# Mutating a minibinder against a Sphingomonadaceae copper-binding protein

The target is a copper-binding protein from Sphingomonadaceae, and the sequence shown may be one domain of it. The site combines strands and neighboring loops, offering both backbone hydrogen bonds and nonpolar surface.

Target sequence: MKATFSMRAAFMLLVTPIAASALAQGSRPAASAVKSGSGSGTITAVDAKGGTVTIKHGPIPTIGWPAMTMTFRASPPTLLKGLRSGQRVAFTAKAKGMTAEVTAISPH

Starting 66-residue binder: SAADYRTYSTDEAERLYRRLVRAARNGMSRDEIERILAGAFSELEPENRRAMIRHMIRQIDEELAA

Predicted structure:
Amino acid sequence: MKATFSMRAAFMLLVTPIAASALAQGSRPAASAVKSGSGSGTITAVDAKGGTVTIKHGPIPTIGWPAMTMTFRASPPTLLKGLRSGQRVAFTAKAKGMTAEVTAISPH
Amino acid sequence: SAADYRTYSTDEAERLYRRLVRAARNGMSRDEIERILAGAFSELEPENRRAMIRHMIRQIDEELAA
Repeated sequence: MKATFSMRAAFMLLVTPIAASALAQGSRPAASAVKSGSGSGTITAVDAKGGTVTIKHGPIPTIGWPAMTMTFRASPPTLLKGLRSGQRVAFTAKAKGMTAEVTAISPH
Repeated sequence: SAADYRTYSTDEAERLYRRLVRAARNGMSRDEIERILAGAFSELEPENRRAMIRHMIRQIDEELAA
């Protein structure tokens, strides 16, 4: 018989209708997780005014992306200063869901 | 020629994702979602295309479960 009593507690908390959701950590979806990863590849286009760079890159495992050619926004756009098509680069991408930005990039 | 000439952008991928999440909520089958993704990433080599499709499906499923 034990105790059985779990009752407790319960109860001061009644005050709360805490919209439980308040603490439902499950309300923070996994899709909101921010991931970052390093990649490398060759620049195929730079749009410095638009703040984008297109890179034919190898896999970026930490964010789950395979090798592909992708146009990224650079954050900040000034990272693109001096970069040109044809350069091989190493870069860091920061991704959340399917949105990703380049946050560091340099020739190598 | 296709405007995408097989370059993908993160903005386009995000728009496709959001459309597919809505379609899944409205009853689109998993098979149709996979066919749309296969077309969208058709220029990737097969192994890379499968990896991207798996990634997108995983993201969709997490969103639907939230």

Nothing here is measured: the structures are predictions, and each effect on binding is a computed judgment of the modelled interface. Each round is compared with the reference, the best design so far.

## Round 1: Ser9Ile

What does Ser9Ile do in the binder's loop, where serine grazes target Met70 and Thr71?

It scores below the starting design and is dropped. No reliable pose emerges, but a branched, nonpolar side chain may suit this loop poorly.

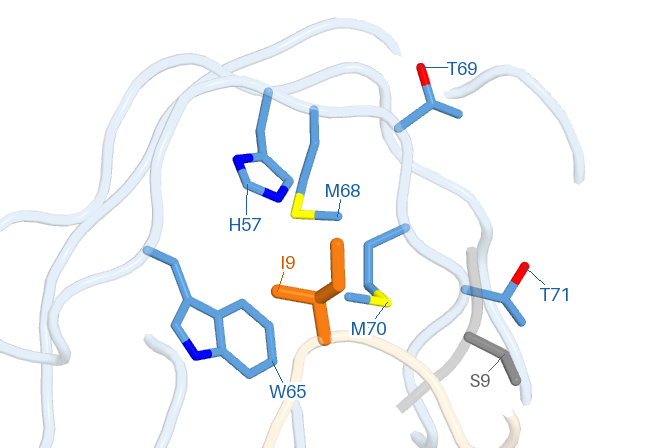
Ser9Ile overlaid on the reference pose, with the old side chain gray, the new one orange and target residues, including Met70 and Thr71, blue. Each close-up shows one of several predicted models, with close polar atoms joined by dashes; the description keeps to bonds found in a majority of the models.

## Round 2: Tyr8Phe/Thr10Asn/Asn48Pro

Binder Tyr8 and Thr10 pair with the target's backbone at Thr71 and lie against its Met70, while binder Asn48 meets target Pro66. How does Tyr8Phe/Thr10Asn/Asn48Pro fare?

The set is computed to be unfavorable. Its placement is uncertain, so no single mutation can be blamed.

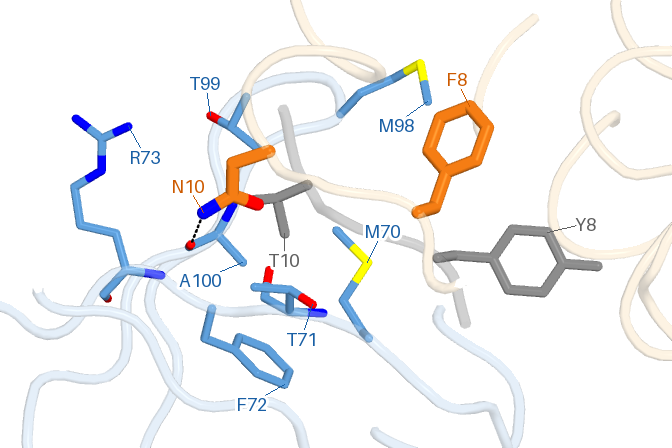
Thr10Asn and Tyr8Phe near target Met70, Thr71 and Phe72.

## Round 3: Ala13Leu/Glu47Asp

In the binder, Ala13 of helix 1 brushes target Met98, and Glu47 of helix 3 has no lasting contact. What follows from Ala13Leu/Glu47Asp?

The pair is predicted to boost binding greatly and becomes the reference. Leu13 rests against target Met70 and Met98, binder Asn48 hydrogen-bonds to the target's Ala67 backbone, and binder Met52 reaches target Met68. Added nonpolar contact may help, though neither mutation is tested alone here.

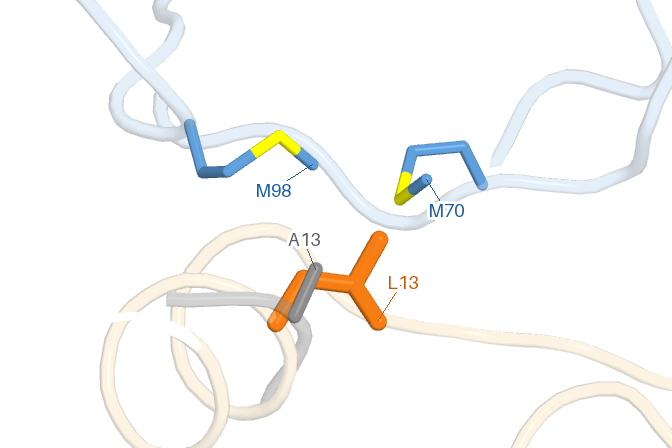
Ala13Leu beside target Met70 and Met98.

## Round 4: Asn26Arg/Leu44Ala/Glu63Ile

What about Asn26Arg/Leu44Ala/Glu63Ile, where only the binder's loop residue Leu44 has a steady partner, target Met68?

This design scores above the reference and replaces it. Arg26 and Ala44 make no lasting contact, while Ile63 meets target Ala31. The binder shifts: its Asn48 takes over from its Tyr8 in bonding to the target's Thr69 backbone, and its Met52 reaches target Met70. The new seating may explain the gain.

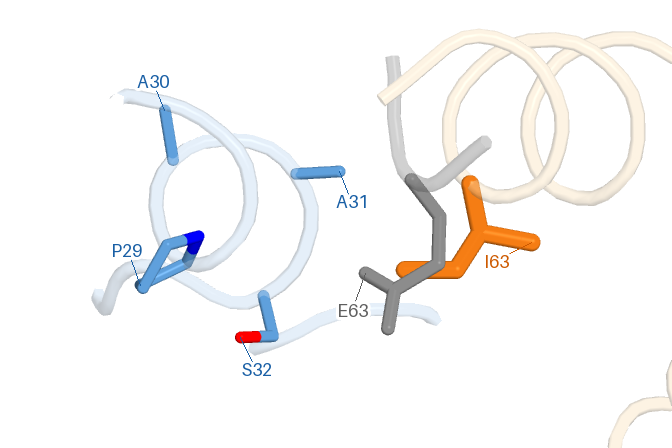
Glu63Ile near target Ala30, Ala31 and Ser32.

## Round 5: Asn48Thr

Binder Asn48, in helix 3, now touches target Thr69 and bonds to its backbone. What does Asn48Thr do?

It is predicted to diminish binding. Threonine bonds instead to the target's Ala67 backbone and touches its Pro66 and Met68, while binder Met52 leaves target Met70. Asparagine's longer reach probably positions the helix better.

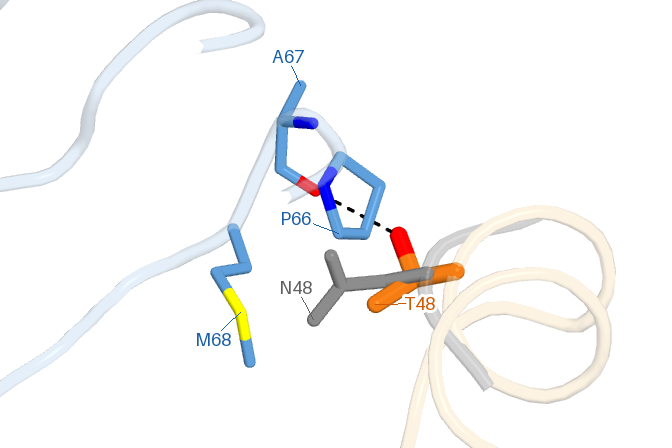
Asn48Thr near target Pro66, Ala67 and Met68, with the old binder overlaid on the new pose.

## Round 6: Tyr8Gln/Asn48Ser

How does Tyr8Gln/Asn48Ser fare, when the old residues bond to the target's backbone at Thr71 and Thr69, respectively?

It scores far below the reference. Gln8 keeps its bond, but the binder moves and Ser48 switches to target Ala67. This echoes threonine and suggests that short hydroxyl side chains suit position 48 poorly, although losing the tyrosine ring may also matter.

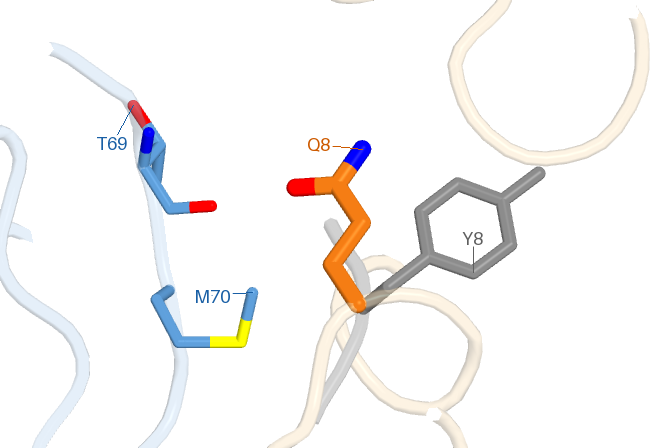
Tyr8Gln beside target Thr69 and Met70.

## Round 7: Thr10Gln/Asp11Glu/Gln59Glu

Binder Thr10 nestles against target Trp65, Met70 and Phe72, binder Asp11 forms a salt bridge with target Arg73, and binder Gln59 touches target Met98. What comes of Thr10Gln/Asp11Glu/Gln59Glu?

The combination is computed to be unfavorable. Glu11 keeps the bridge and Glu59 adds one to target Lys35, but Gln10 loses those nonpolar partners, which may outweigh the added charge pairing.

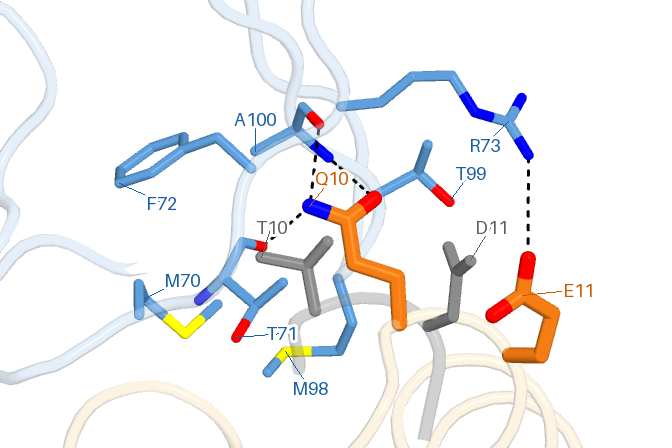
Thr10Gln and Asp11Glu near target Thr71, Arg73 and Ala100.

## Round 8: Ser9Leu/Thr10Lys/Leu13Tyr

Between them, binder Ser9, Thr10 and Leu13 cover target Met70 through Phe72, along with Trp65 and Met98. What does Ser9Leu/Thr10Lys/Leu13Tyr bring?

It is predicted to diminish binding sharply, and no dependable pose is found. A long, charged lysine plausibly fits threonine's nonpolar surroundings badly, but all three side chains grow.

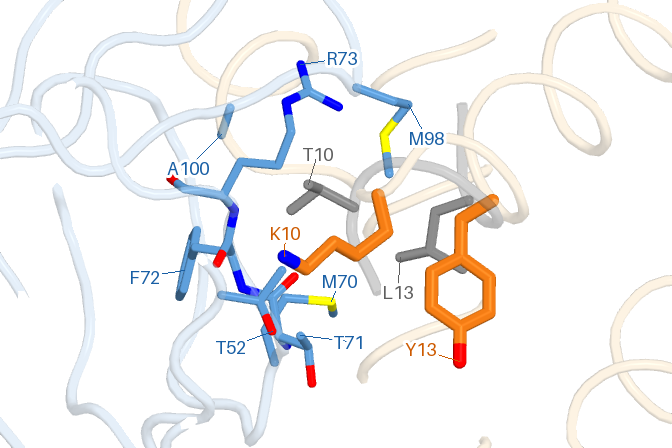
Thr10Lys and Leu13Tyr overlaid on the reference pose near target Met70, Phe72 and Met98.

## Round 9: Ser9Asn/Asp11Pro/His55Asp

Binder Ser9 and Asp11 meet target Thr71 and Arg73, while binder His55 hydrogen-bonds to target Gly64 and Trp65 amid nonpolar side chains. How does Ser9Asn/Asp11Pro/His55Asp compare?

It scores far below the reference and cannot be placed reliably. Proline cannot form the salt bridge, and aspartate at position 55 may bury a charge.

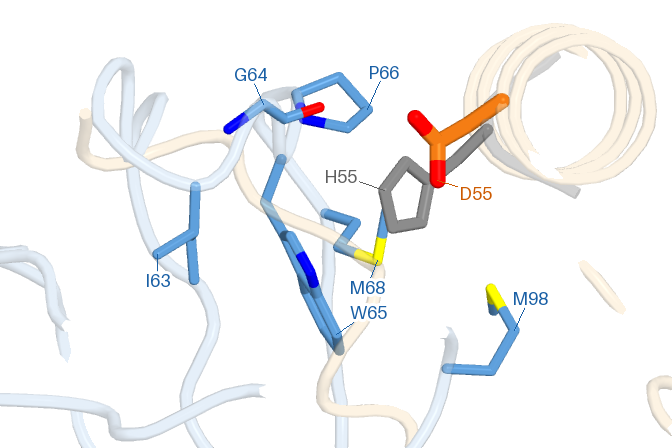
His55Asp overlaid on the reference pose near target Gly64, Trp65 and Pro66.

## Round 10: Leu13Tyr/Ala51Phe/Ala66Asp

Binder Leu13 lies on target Met70 and Met98, binder Ala51 skims the target's Pro66–Met68 stretch, and binder Ala66 grazes target Ala31. What happens with Leu13Tyr/Ala51Phe/Ala66Asp?

The result is computed to be unfavorable. Phe51 meets target Trp65, Pro66 and Met68, but in the shifted pose binder Tyr13 and Met52 miss target Met70, and binder Asn48 loses target Thr69. The added bulk may displace useful contacts.

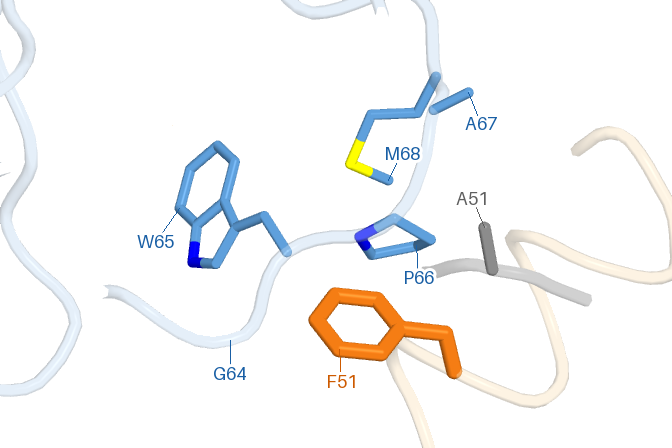
Ala51Phe beside target Trp65, Pro66 and Met68.

## Round 11: Glu14Arg/Ala51Leu/Met52Val

Binder Glu14 touches target Met98 and hydrogen-bonds to target Thr99, binder Ala51 makes only glancing contact, and binder Met52 rests on target Met70. Where does Glu14Arg/Ala51Leu/Met52Val land?

It scores far below the reference. Arg14 touches target Thr99 without that bond, Leu51 gains nothing, and the shorter Val52 meets target Met68 instead. Any of the three could contribute.

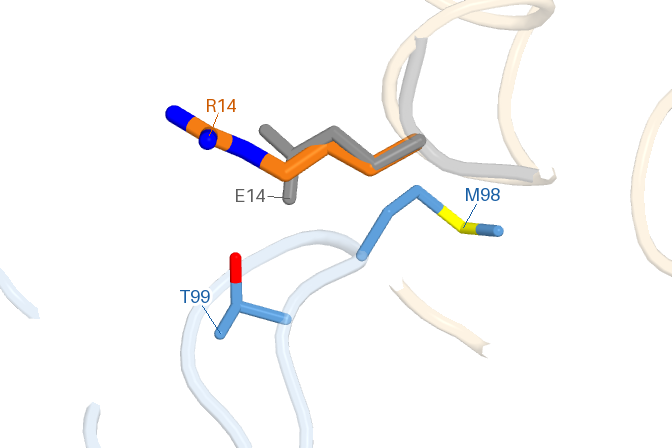
Glu14Arg near target Met98 and Thr99, with the old binder overlaid on the new pose.

## Round 12: His55Tyr/Gln59Trp

Binder His55 bonds to target Gly64 and Trp65, and shares target Met98 with binder Gln59. What is the effect of His55Tyr/Gln59Trp?

The pair is predicted to diminish binding. Tyr55 bonds to the target's Gly97 backbone instead, and Trp59 touches target Ala31 and Gly97. The larger rings may drive the accompanying shift, which separates binder Asn48 from target Thr69.

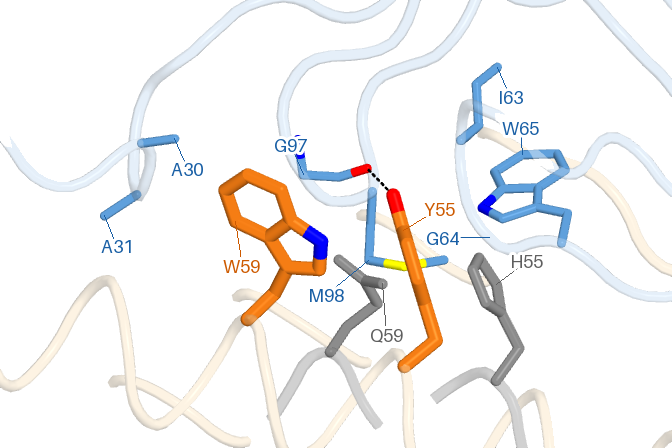
His55Tyr and Gln59Trp near target Ala31, Trp65 and Gly97.

## Round 13: Tyr8Phe/Thr10Gln/Asp11Glu

What does Tyr8Phe/Thr10Gln/Asp11Glu do to the binder segment that pairs with target Thr71 and Arg73?

It is computed to be unfavorable. Phe8 loses its backbone bond, Glu11 has no stable partner, and Gln10 again misses target Trp65, Met70 and Phe72. Compact threonine seems the better fit, though it is never mutated alone.

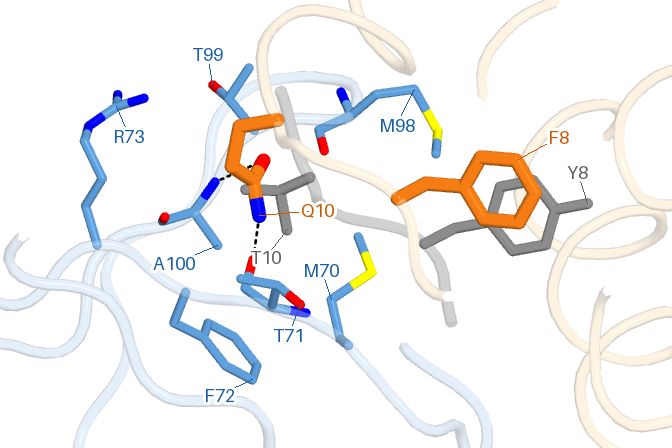
Thr10Gln and Tyr8Phe near target Met70, Thr71 and Thr99.

## Round 14: Glu14Tyr

Binder Glu14, in helix 1, lies against target Met98 and Thr99 and bonds to the latter. How does Glu14Tyr fare?

Tyrosine scores below glutamate. It keeps both neighbors but loses the hydrogen bond, and the pose moves. As with arginine, contact alone appears not to replace the carboxylate.

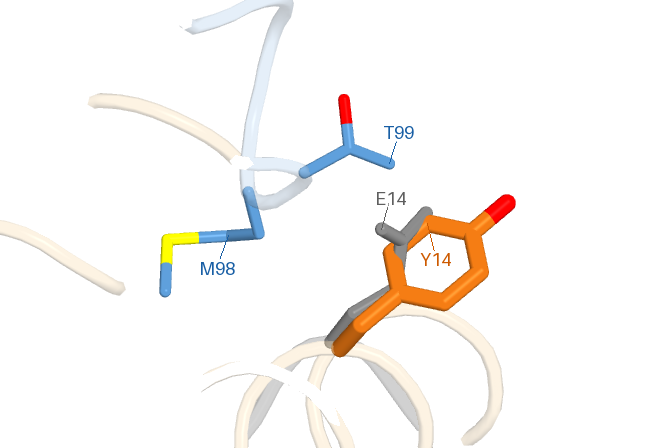
Glu14Tyr beside target Met98 and Thr99.

## Round 15: Leu13Ala

What if Leu13Ala restores the binder's original alanine where leucine touches target Met70 and Met98?

The reversal is predicted to boost binding greatly and becomes the reference. Ala13 keeps only Met98, while binder Thr7, Thr10 and Asp11 gain packing against target Thr54, Thr99 and Arg73, respectively. Hydrogen bonds from binder Glu14 to target Thr99 and from binder His55 to target Gly64 disappear, so neither seems essential.

A smaller side chain may let helix 1 settle closer. Round 3's gain may therefore have come from Glu47Asp, or leucine may have suited only the earlier pose.

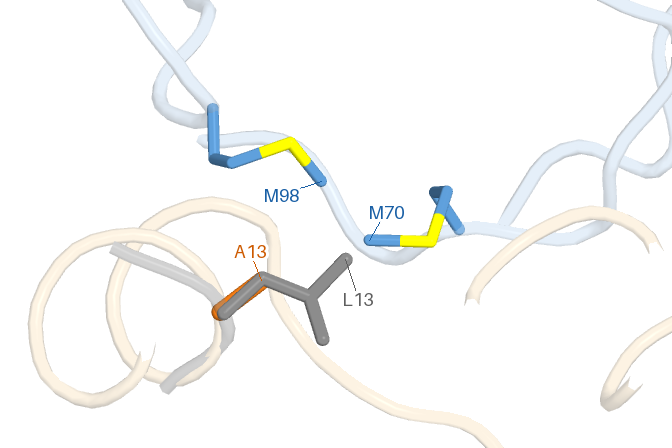
Leu13Ala beside target Met70 and Met98.

## Round 16: Tyr8Thr/Ala51Tyr

Binder Tyr8 pairs with the target's Thr71 backbone, and binder Ala51 skims target Pro66 through Met68. What follows from Tyr8Thr/Ala51Tyr?

The pair is computed to be strongly unfavorable, with no trustworthy pose. Crowding at position 51 is plausible, but Tyr8Thr may share the blame.

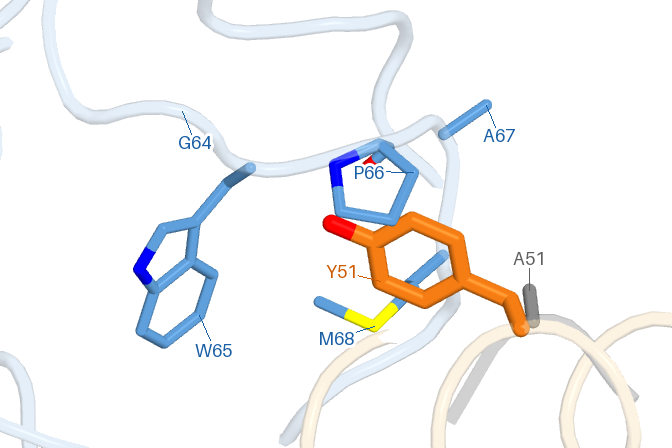
Ala51Tyr overlaid on the reference pose near target Pro66, Ala67 and Met68.

## Round 17: Ala51Leu

What does Ala51Leu do alone, where the binder's helix 3 lightly meets target Pro66, Ala67 and Met68?

It scores far below the reference and leaves the pose uncertain. Alanine's light contact probably marks a tight space, consistent with every round that enlarges it.

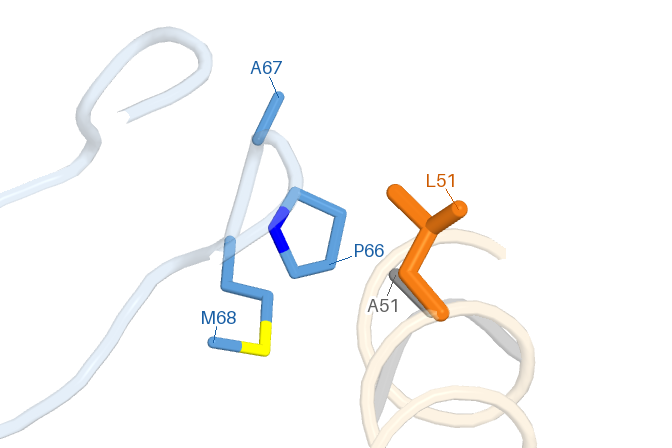
Ala51Leu overlaid on the reference pose beside target Pro66, Ala67 and Met68.

## Round 18: Ser9Trp/His55Met/Gln59Glu

Binder Ser9 and Gln59 touch target Thr71 and Met98, respectively, and binder His55 bonds to target Trp65. How does Ser9Trp/His55Met/Gln59Glu compare?

It is predicted to diminish binding sharply. Trp9 adds contacts and Glu59 bridges to target Lys35, but Met55 lacks histidine's hydrogen bond, and a shift takes binder Thr10 off target Trp65. Those losses may outweigh the gains.

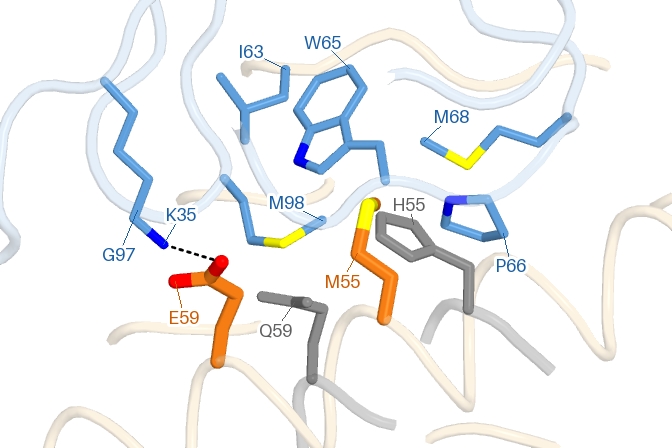
His55Met and Gln59Glu near target Lys35, Trp65 and Met98.

## What does this target want from a binder?

The best design comes from round 15, carries Asn26Arg/Leu44Ala/Glu47Asp/Glu63Ile and scores far above the start, with a confidently predicted interface.

Final sequence: SAADYRTYSTDEAERLYRRLVRAARRGMSRDEIERILAGAFSEAEPDNRRAMIRHMIRQIDEILAA

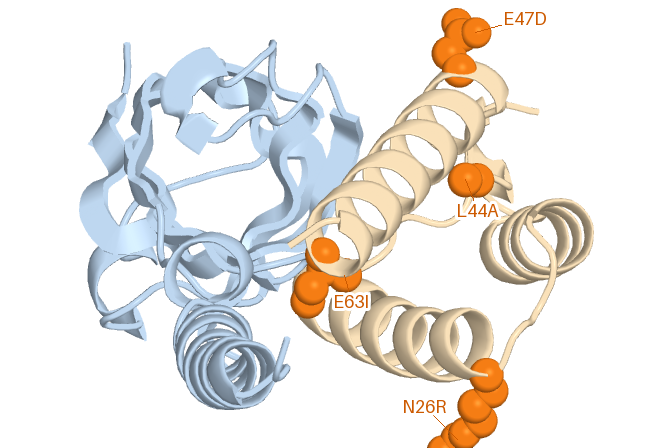
The final complex, with the target pale blue, the binder pale orange and side chains that differ from the start as orange spheres.

The predictions favor backbone pairing of binder positions 8 and 10 with target Thr71, and a compact threonine at 10 against target Trp65, Met70 and Phe72. They also favor acidic binder residues nearby: Asp11 for target Arg73, and Glu14 for the target's backbone at Met98 and Thr99.

On helix 3, the preferred design has Asn48 bonding to target Thr69, a flexible, nonpolar Met52 against target Met68 and Met70, and His55 both packing against and bonding to target Trp65. Binder Ala13, Tyr17, Met56 and Gln59 surround target Met98.

In this pose, the predictions favor keeping binder positions 9, 13 and 51 small. They argue against short hydroxyl side chains at 48, and against bulk or new salt bridges that come at the cost of existing contacts.